Scientist: The target is DNA repair protein RAD51 homolog 3: MQLAVDVQIPECFGGVEGEAVFIDTEGSFMVDRVVDLATACIQHLHLIAGMHMGEEHPKALEDFTLENILSHIYYFRCRDYTELLAQVYLLPDFLSEHSKVRLVIVDGIASPFRHDLDDLSLRTRLLNGLAQQMISLANNHKLAVSILS

The starting nanobody, numbered sequentially along its chain, is: QVQLVESGGGSVQAGGSLRLSCAASGSISDIVQMAWFRQAPGKGREGVAVILEIKRYADAVKGRFTISQDNAKNTLYLQMNSLKPEDTAMYYCAAKDYDSYIRFSIDDPDGYYWGQGTQVTVSS

Here is the predicted structure of the unmutated complex.
Amino acid sequence: MQLAVDVQIPECFGGVEGEAVFIDTEGSFMVDRVVDLATACIQHLHLIAGMHMGEEHPKALEDFTLENILSHIYYFRCRDYTELLAQVYLLPDFLSEHSKVRLVIVDGIASPFRHDLDDLSLRTRLLNGLAQQMISLANNHKLAVSILS
Amino acid sequence: QVQLVESGGGSVQAGGSLRLSCAASGSISDIVQMAWFRQAPGKGREGVAVILEIKRYADAVKGRFTISQDNAKNTLYLQMNSLKPEDTAMYYCAAKDYDSYIRFSIDDPDGYYWGQGTQVTVSS
């Protein structure tokens, strides 16, 4: 969750001013946790802006608000491997329509495969194929991918 | 498809209370987020309250309005206390499902199914 906030940090603070995609396979995403992290980040950047002599830092923070941070996180819930595979298949089109996305997070990438598939060999092949698709996606769209198991 | 029908609107004097209800029907098992929006004359729709795992409120209504939902998630409520003339608006029930992405901003109107609205008028 921290990365989904940090990717939005303005460039003058060393950030990338990007958006985030969060693919949740375990249902572990907590909106109140993101609210806490965003609030802390906003407070920290305002403190830093007070140490700079100019208009660049305060102006960059005019739109760095809780509601704007929440609006730049695209949350997808995938409850089984079929939904996860479908979402990854559609993701290139989504990213082409949302060119500010600089981070894709997949939380619990292996979880749907453990729940839905008993064949270990098939499960390994599908998981490896999915991981390769995510790496190709990162290269083709010049964004970071964070995969959490 | 989700269908939403609001009720409970009406006219009330400032300081009064109203309770809005919203009945959801159709494919309601896939609903993940419900909300109340409002639209005053000549203004855009604005978020009032949203419920998912936690309840979040617009600053203008915090402490006065309460969003709640029944256990079956087919009825959404908005308890409005200490009403002010600036609360006068058409109030809309809204719902999202998992068919697309979700953004958790209270002001984000995208991806919702909408009700027809119920009018709330607060006189001074």

Colleague: Every structure and effect here is computed, not measured.

Scientist: The binder's Tyr101, in CDR3, packs against the target's Tyr74, Phe76 and Phe94. Quick sanity check on Y101G: gain, loss, or wash?

Colleague: A large predicted loss, with no reliable binding pose. Glycine has no side chain, so this design presumably misses the aromatic packing.

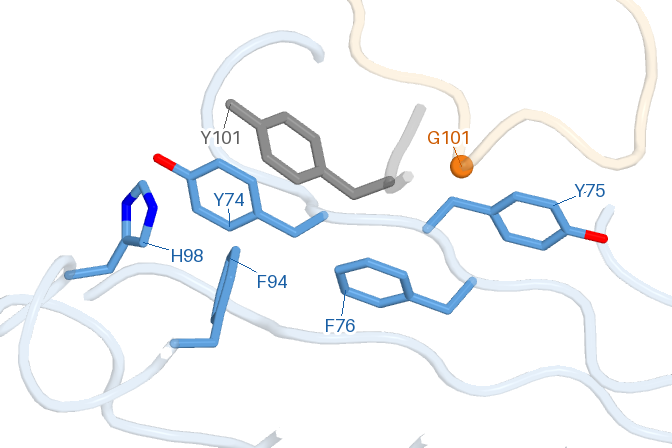
Y101G beside the target's Tyr74, Phe76 and Phe94, with old side chains gray, new ones orange and target residues blue. These views use one predicted model apiece and draw its polar contacts as dashes; the discussion ignores those that don't recur across predictions.

Scientist: In CDR3, Ile102 lies against the target's Tyr75, and their backbones hydrogen-bond. Is I102Y a gain or a loss, in your view?

Colleague: Seemingly a loss, and the predicted pose is uncertain. A ring may fit poorly where the backbones pair.

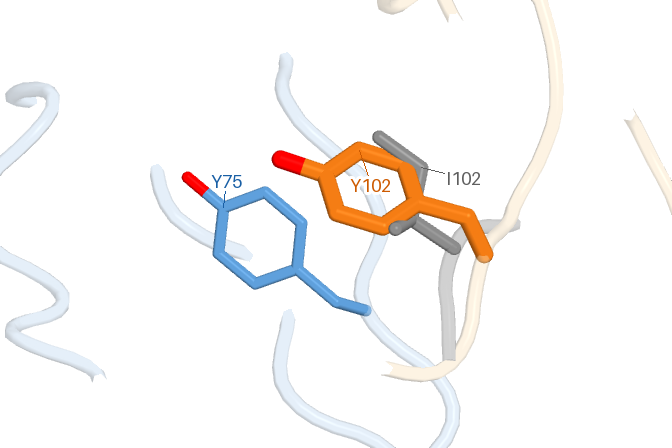
I102Y beside the target's Tyr75.

Scientist: Arg56 in CDR2 forms a salt bridge with the target's Glu67. What's the likely effect of R56L?

Colleague: Likely a loss in predicted binding, without a dependable pose. Leucine cannot pair with that negative charge, which probably explains it.

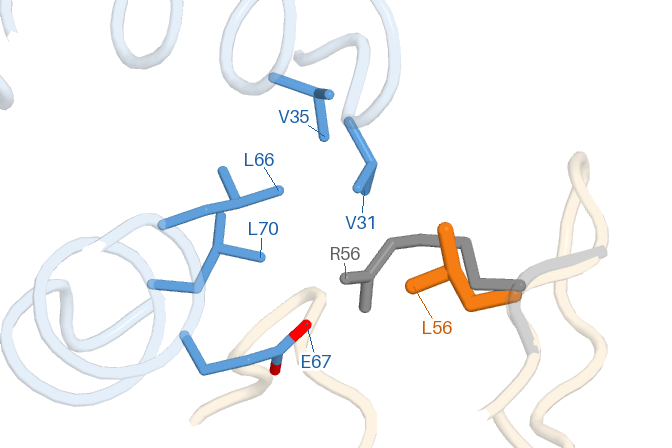
R56L overlaid on the earlier pose, near the target's Leu66 and Glu67.

Scientist: Leu52 in CDR2 only grazes the target's Val31. L52V: gain, loss, or wash?

Colleague: A predicted gain, making this the best design so far. Val52 packs against Val31, so the shorter, branched side chain may seat better. The binder's Ser105 loses its hydrogen bonds to the target's Glu67, apparently an affordable cost.

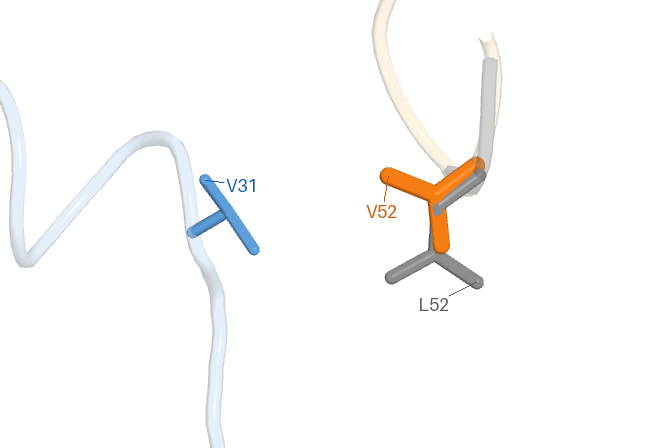
L52V beside the target's Val31.

Scientist: Ile54, also in CDR2, rests on the target's Asp32. Do you expect I54R to help or hurt?

Colleague: Seemingly neither; a predicted wash, so it isn't kept. Arg54 keeps the packing, adds a backbone hydrogen bond to Asp32, and forms salt bridges with the target's Asp32 and Asp36. Pulling those charges out of water may offset the benefit.

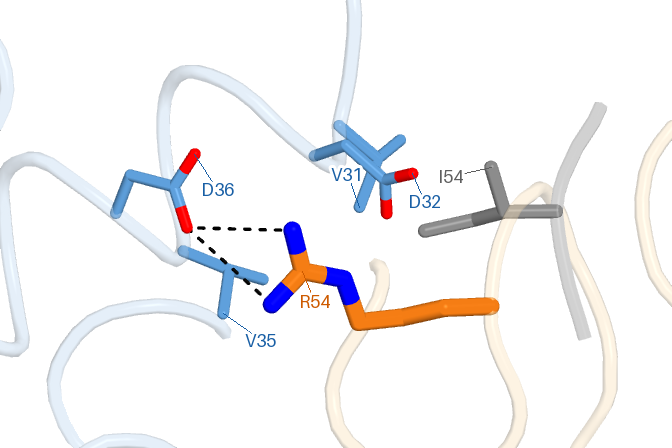
I54R near the target's Asp32 and Asp36.

Scientist: Back to Ile102, paired with the target's Tyr75. What's the likely effect of I102F?

Colleague: Likely a loss in predicted binding. Phe102 keeps both the backbone bond and the packing, so the contacts don't explain it.

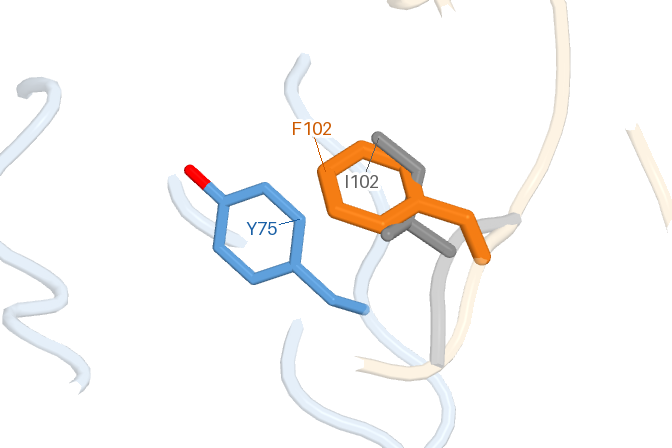
I102F beside the target's Tyr75.

Scientist: Ile54 touches the target's Asp32, while Ser105 in CDR3 packs against the target's Leu70 and Ser71. Quick check on I54R+S105G?

Colleague: A predicted gain, and both edits carry forward. Arg54 again bridges Asp32 and Asp36, Gly105 makes only faint contact, and the binder's Asp108 now packs against and hydrogen-bonds to Ser71. Since I54R alone is a wash, S105G seems to make the difference, alone or together with arginine, perhaps by letting the loop settle.

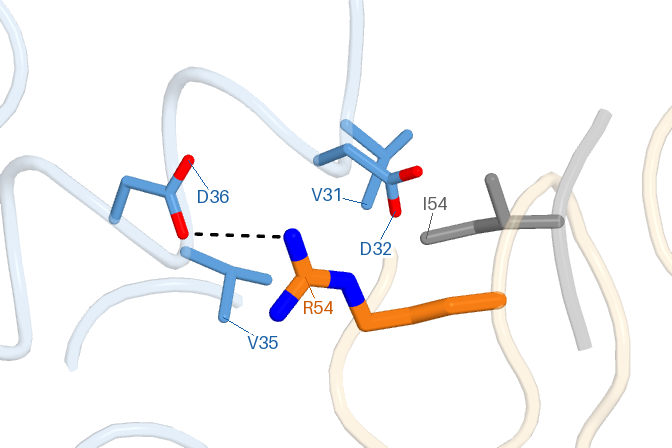
I54R in the I54R+S105G variant, near the target's Asp32 and Asp36.

Scientist: Gly105 now skims the target's Glu67, Leu70 and Ser71. Is G105E a gain or a loss?

Colleague: Seemingly a large loss, with no convincing pose predicted. Glutamate plausibly crowds the loop and repels Glu67.

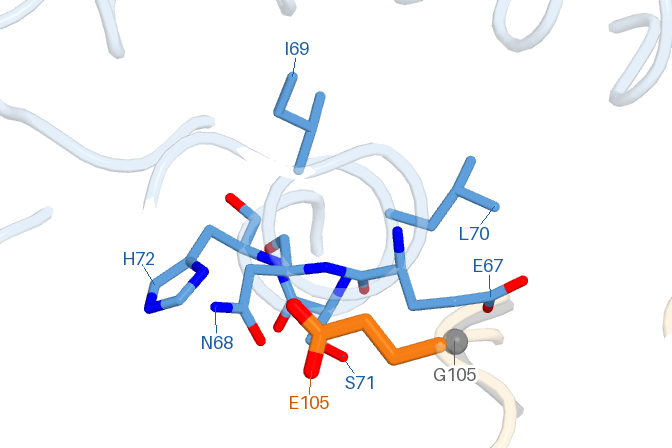
G105E overlaid on the earlier pose, near the target's Glu67, Leu70 and Ser71.

Scientist: Tyr101 still sits against the target's Tyr74, Phe76 and Phe94. What should Y101L do?

Colleague: Likely a large loss in binding, and the modelled pose is unreliable. Leucine is hydrophobic, but its branched shape may suit that aromatic patch poorly.

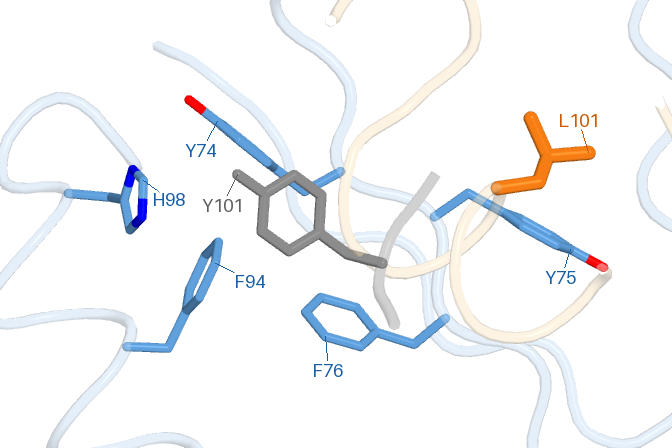
Y101L overlaid on the earlier pose, near the target's Tyr74, Phe76 and Phe94.

Scientist: And I102W, where isoleucine lies along the target's Tyr75: gain, loss, or wash?

Colleague: A large predicted loss, with no clear pose. Tyrosine, phenylalanine and tryptophan all fall short here, suggesting that bulky rings suit this backbone pairing less than isoleucine does.

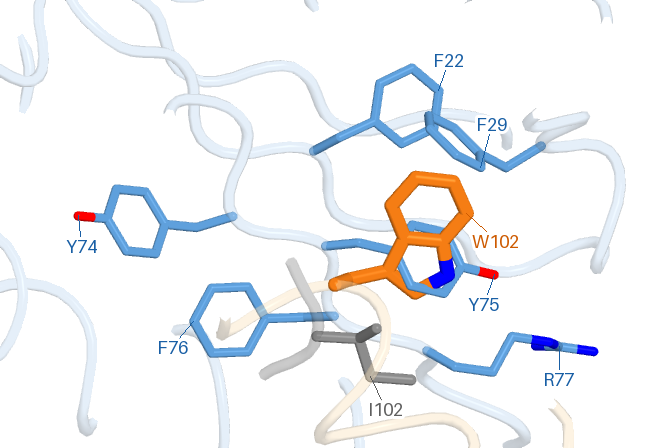
I102W overlaid on the earlier pose, near the target's Phe29, Tyr75 and Arg77.

Scientist: In CDR3, Phe104 nestles against the target's Phe29, Val31, Leu70 and Tyr75. Ile106 packs on the target's Glu67 and hydrogen-bonds to it through its own backbone. How do you judge F104W+I106Y?

Colleague: Seemingly a large loss, and the prediction gives no trustworthy pose. Both side chains grow and may overfill their sites, but neither can be blamed individually.

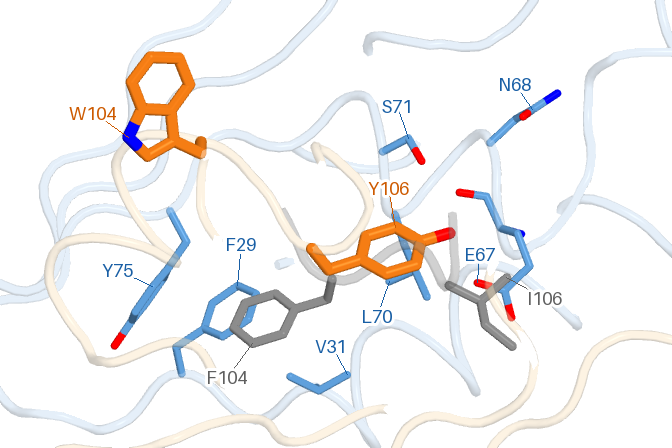
F104W+I106Y overlaid on the earlier pose, near the target's Phe29, Val31, Glu67 and Tyr75.

Scientist: Arg54 bridges the target's Asp32 and Asp36, and Gly105 brushes its Glu67, Leu70 and Ser71. What's the likely effect of R54V+G105D?

Colleague: Likely a large loss in predicted binding, with the pose in doubt. Valine cannot form salt bridges, and aspartate may repel Glu67. Either or both could be responsible.

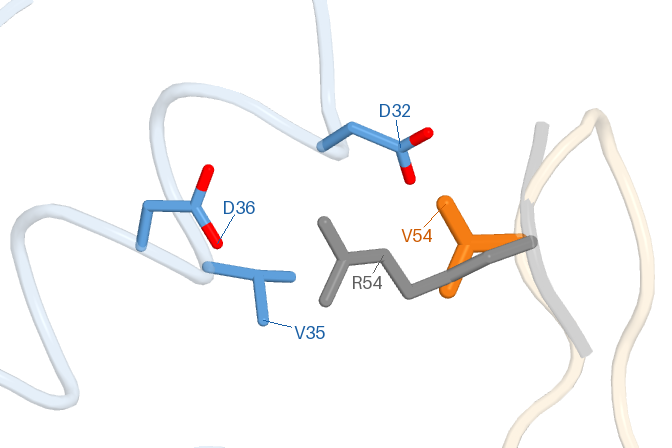
R54V in the R54V+G105D variant, overlaid on the earlier pose near the target's Asp32 and Asp36.

Scientist: Tyr101 packs against the target's Tyr74, Phe76 and Phe94 in the best design so far. Quick check on Y101G in this background?

Colleague: A predicted gain, and it is kept. Gly101 just grazes the target's Tyr75 and Phe76. The binder's Arg54 loses its salt bridge to Asp32, and its Arg103 loses a hydrogen bond to the target's Ser71 backbone, so contacts don't explain the gain. The same edit is very costly in the starting design; perhaps with L52V, I54R and S105G present, loop flexibility outweighs the ring's packing.

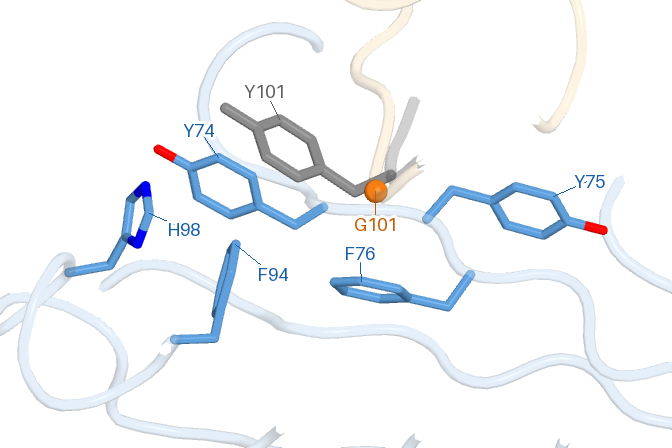
Y101G beside the target's Tyr74, Tyr75, Phe76 and Phe94.

Scientist: Gly105 remains lightly against the target's Glu67, Leu70 and Ser71. Would G105H help or hurt?

Colleague: Seemingly a large loss, without a credible predicted pose. Histidine is mostly neutral, so bulk or lost backbone freedom is a likelier cause than charge.

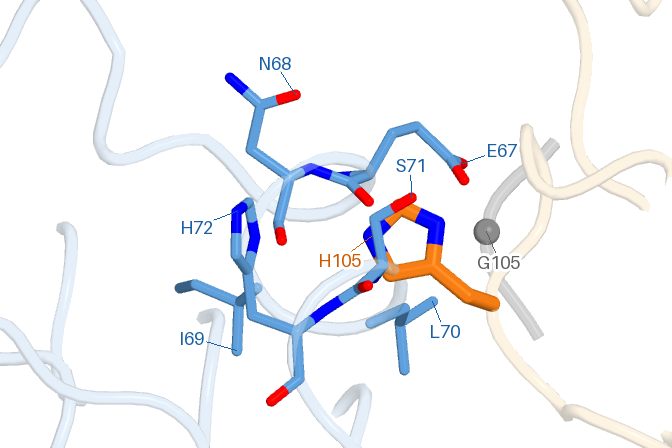
G105H overlaid on the earlier pose, near the target's Glu67, Leu70 and Ser71.

Scientist: Arg103 in CDR3 lies across the target's Ser71 and Tyr74. What's the likely effect of R103L?

Colleague: Likely a large loss in predicted binding, with no settled pose. Leucine may lack the reach and polar tip that suit those hydroxyl-bearing residues.

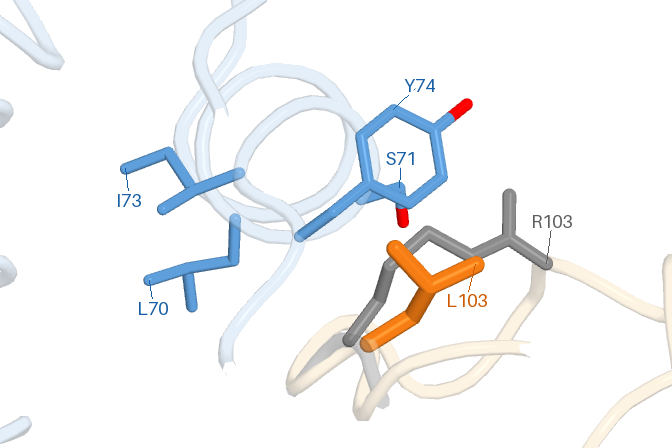
R103L near the target's Ser71 and Tyr74.

Scientist: G105A adds a methyl where glycine skims the target's Glu67, Leu70 and Ser71. Gain, loss, or wash?

Colleague: A large predicted loss. Ala105 packs against all three, but the pose shifts. The binder's Arg54 trades the target's Asp36 for Asp32 as its salt-bridge partner and loses its backbone hydrogen bond. The binder's Tyr98 leaves the target's Tyr75, gaining contact with Phe76 and a hydrogen bond to Arg77's backbone. Serine is tolerated in earlier designs, so the present loop may depend on a shape glycine allows.

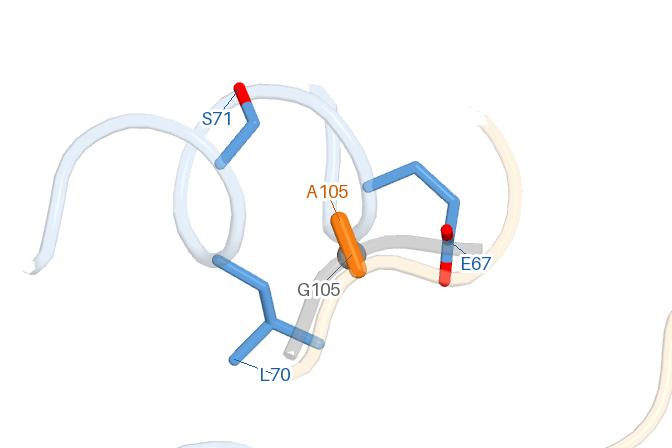
G105A beside the target's Glu67, Leu70 and Ser71.

Scientist: Ile106 has its packing and backbone hydrogen bond with the target's Glu67. Is I106K a gain or a loss?

Colleague: Seemingly a large loss, and the predicted pose is doubtful. Although lysine complements the charge, isoleucine's branched, hydrophobic shape may matter more.

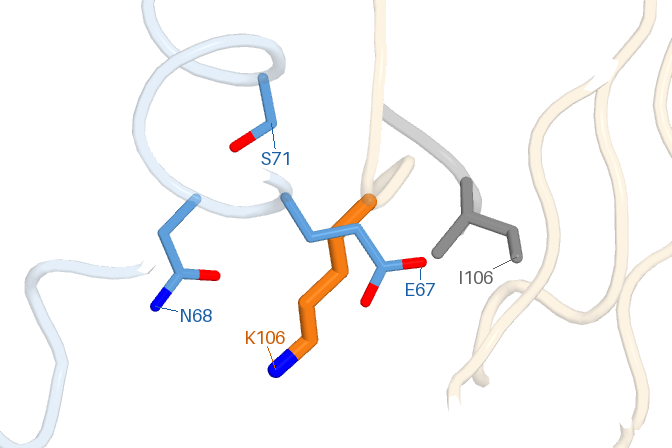
I106K near the target's Glu67, Asn68 and Ser71.

Scientist: Which design is best overall?

Colleague: L52V+I54R+Y101G+S105G, predicted to bind far better than the start, with a confidently modelled interface: QVQLVESGGGSVQAGGSLRLSCAASGSISDIVQMAWFRQAPGKGREGVAVIVERKRYADAVKGRFTISQDNAKNTLYLQMNSLKPEDTAMYYCAAKDYDSGIRFGIDDPDGYYWGQGTQVTVSS

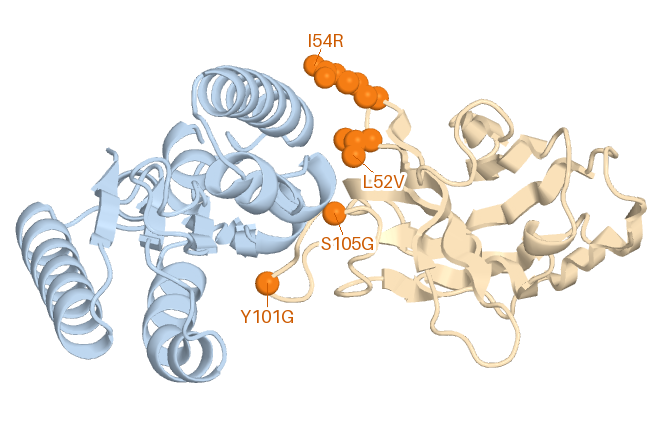
The whole final complex, with the target pale blue, the binder pale orange and side chains differing from the start as orange spheres.

Scientist: What does this target want from a binder?

Colleague: The predictions favor a CDR3 that pairs with the target's strand and covers the neighboring hydrophobic patch. That means Ile102 against the target's Tyr75, Phe104 against its Phe29, Val31 and Tyr75, a long, polar Arg103 across its Ser71 and Tyr74, and Ile106 at its Glu67. The binder's Tyr98, Asp108 and Asp30 also contact the target's Arg77, Ser71 and Arg79, respectively, though no variant tests them.

In CDR2, they favor a compact Val52 and positive charge facing the acidic helices: Arg56 for the target's Glu67 and, alongside Gly105, Arg54 for its Asp36. Glycine suits binder position 105, and suits 101 only with the other edits present.

They disfavor aromatic rings at binder position 102, leucine at 56, 101 or 103, lysine at 106, enlarging 104 and 106 together, and every tested replacement for Gly105. Extra contacts alone don't ensure better predicted binding.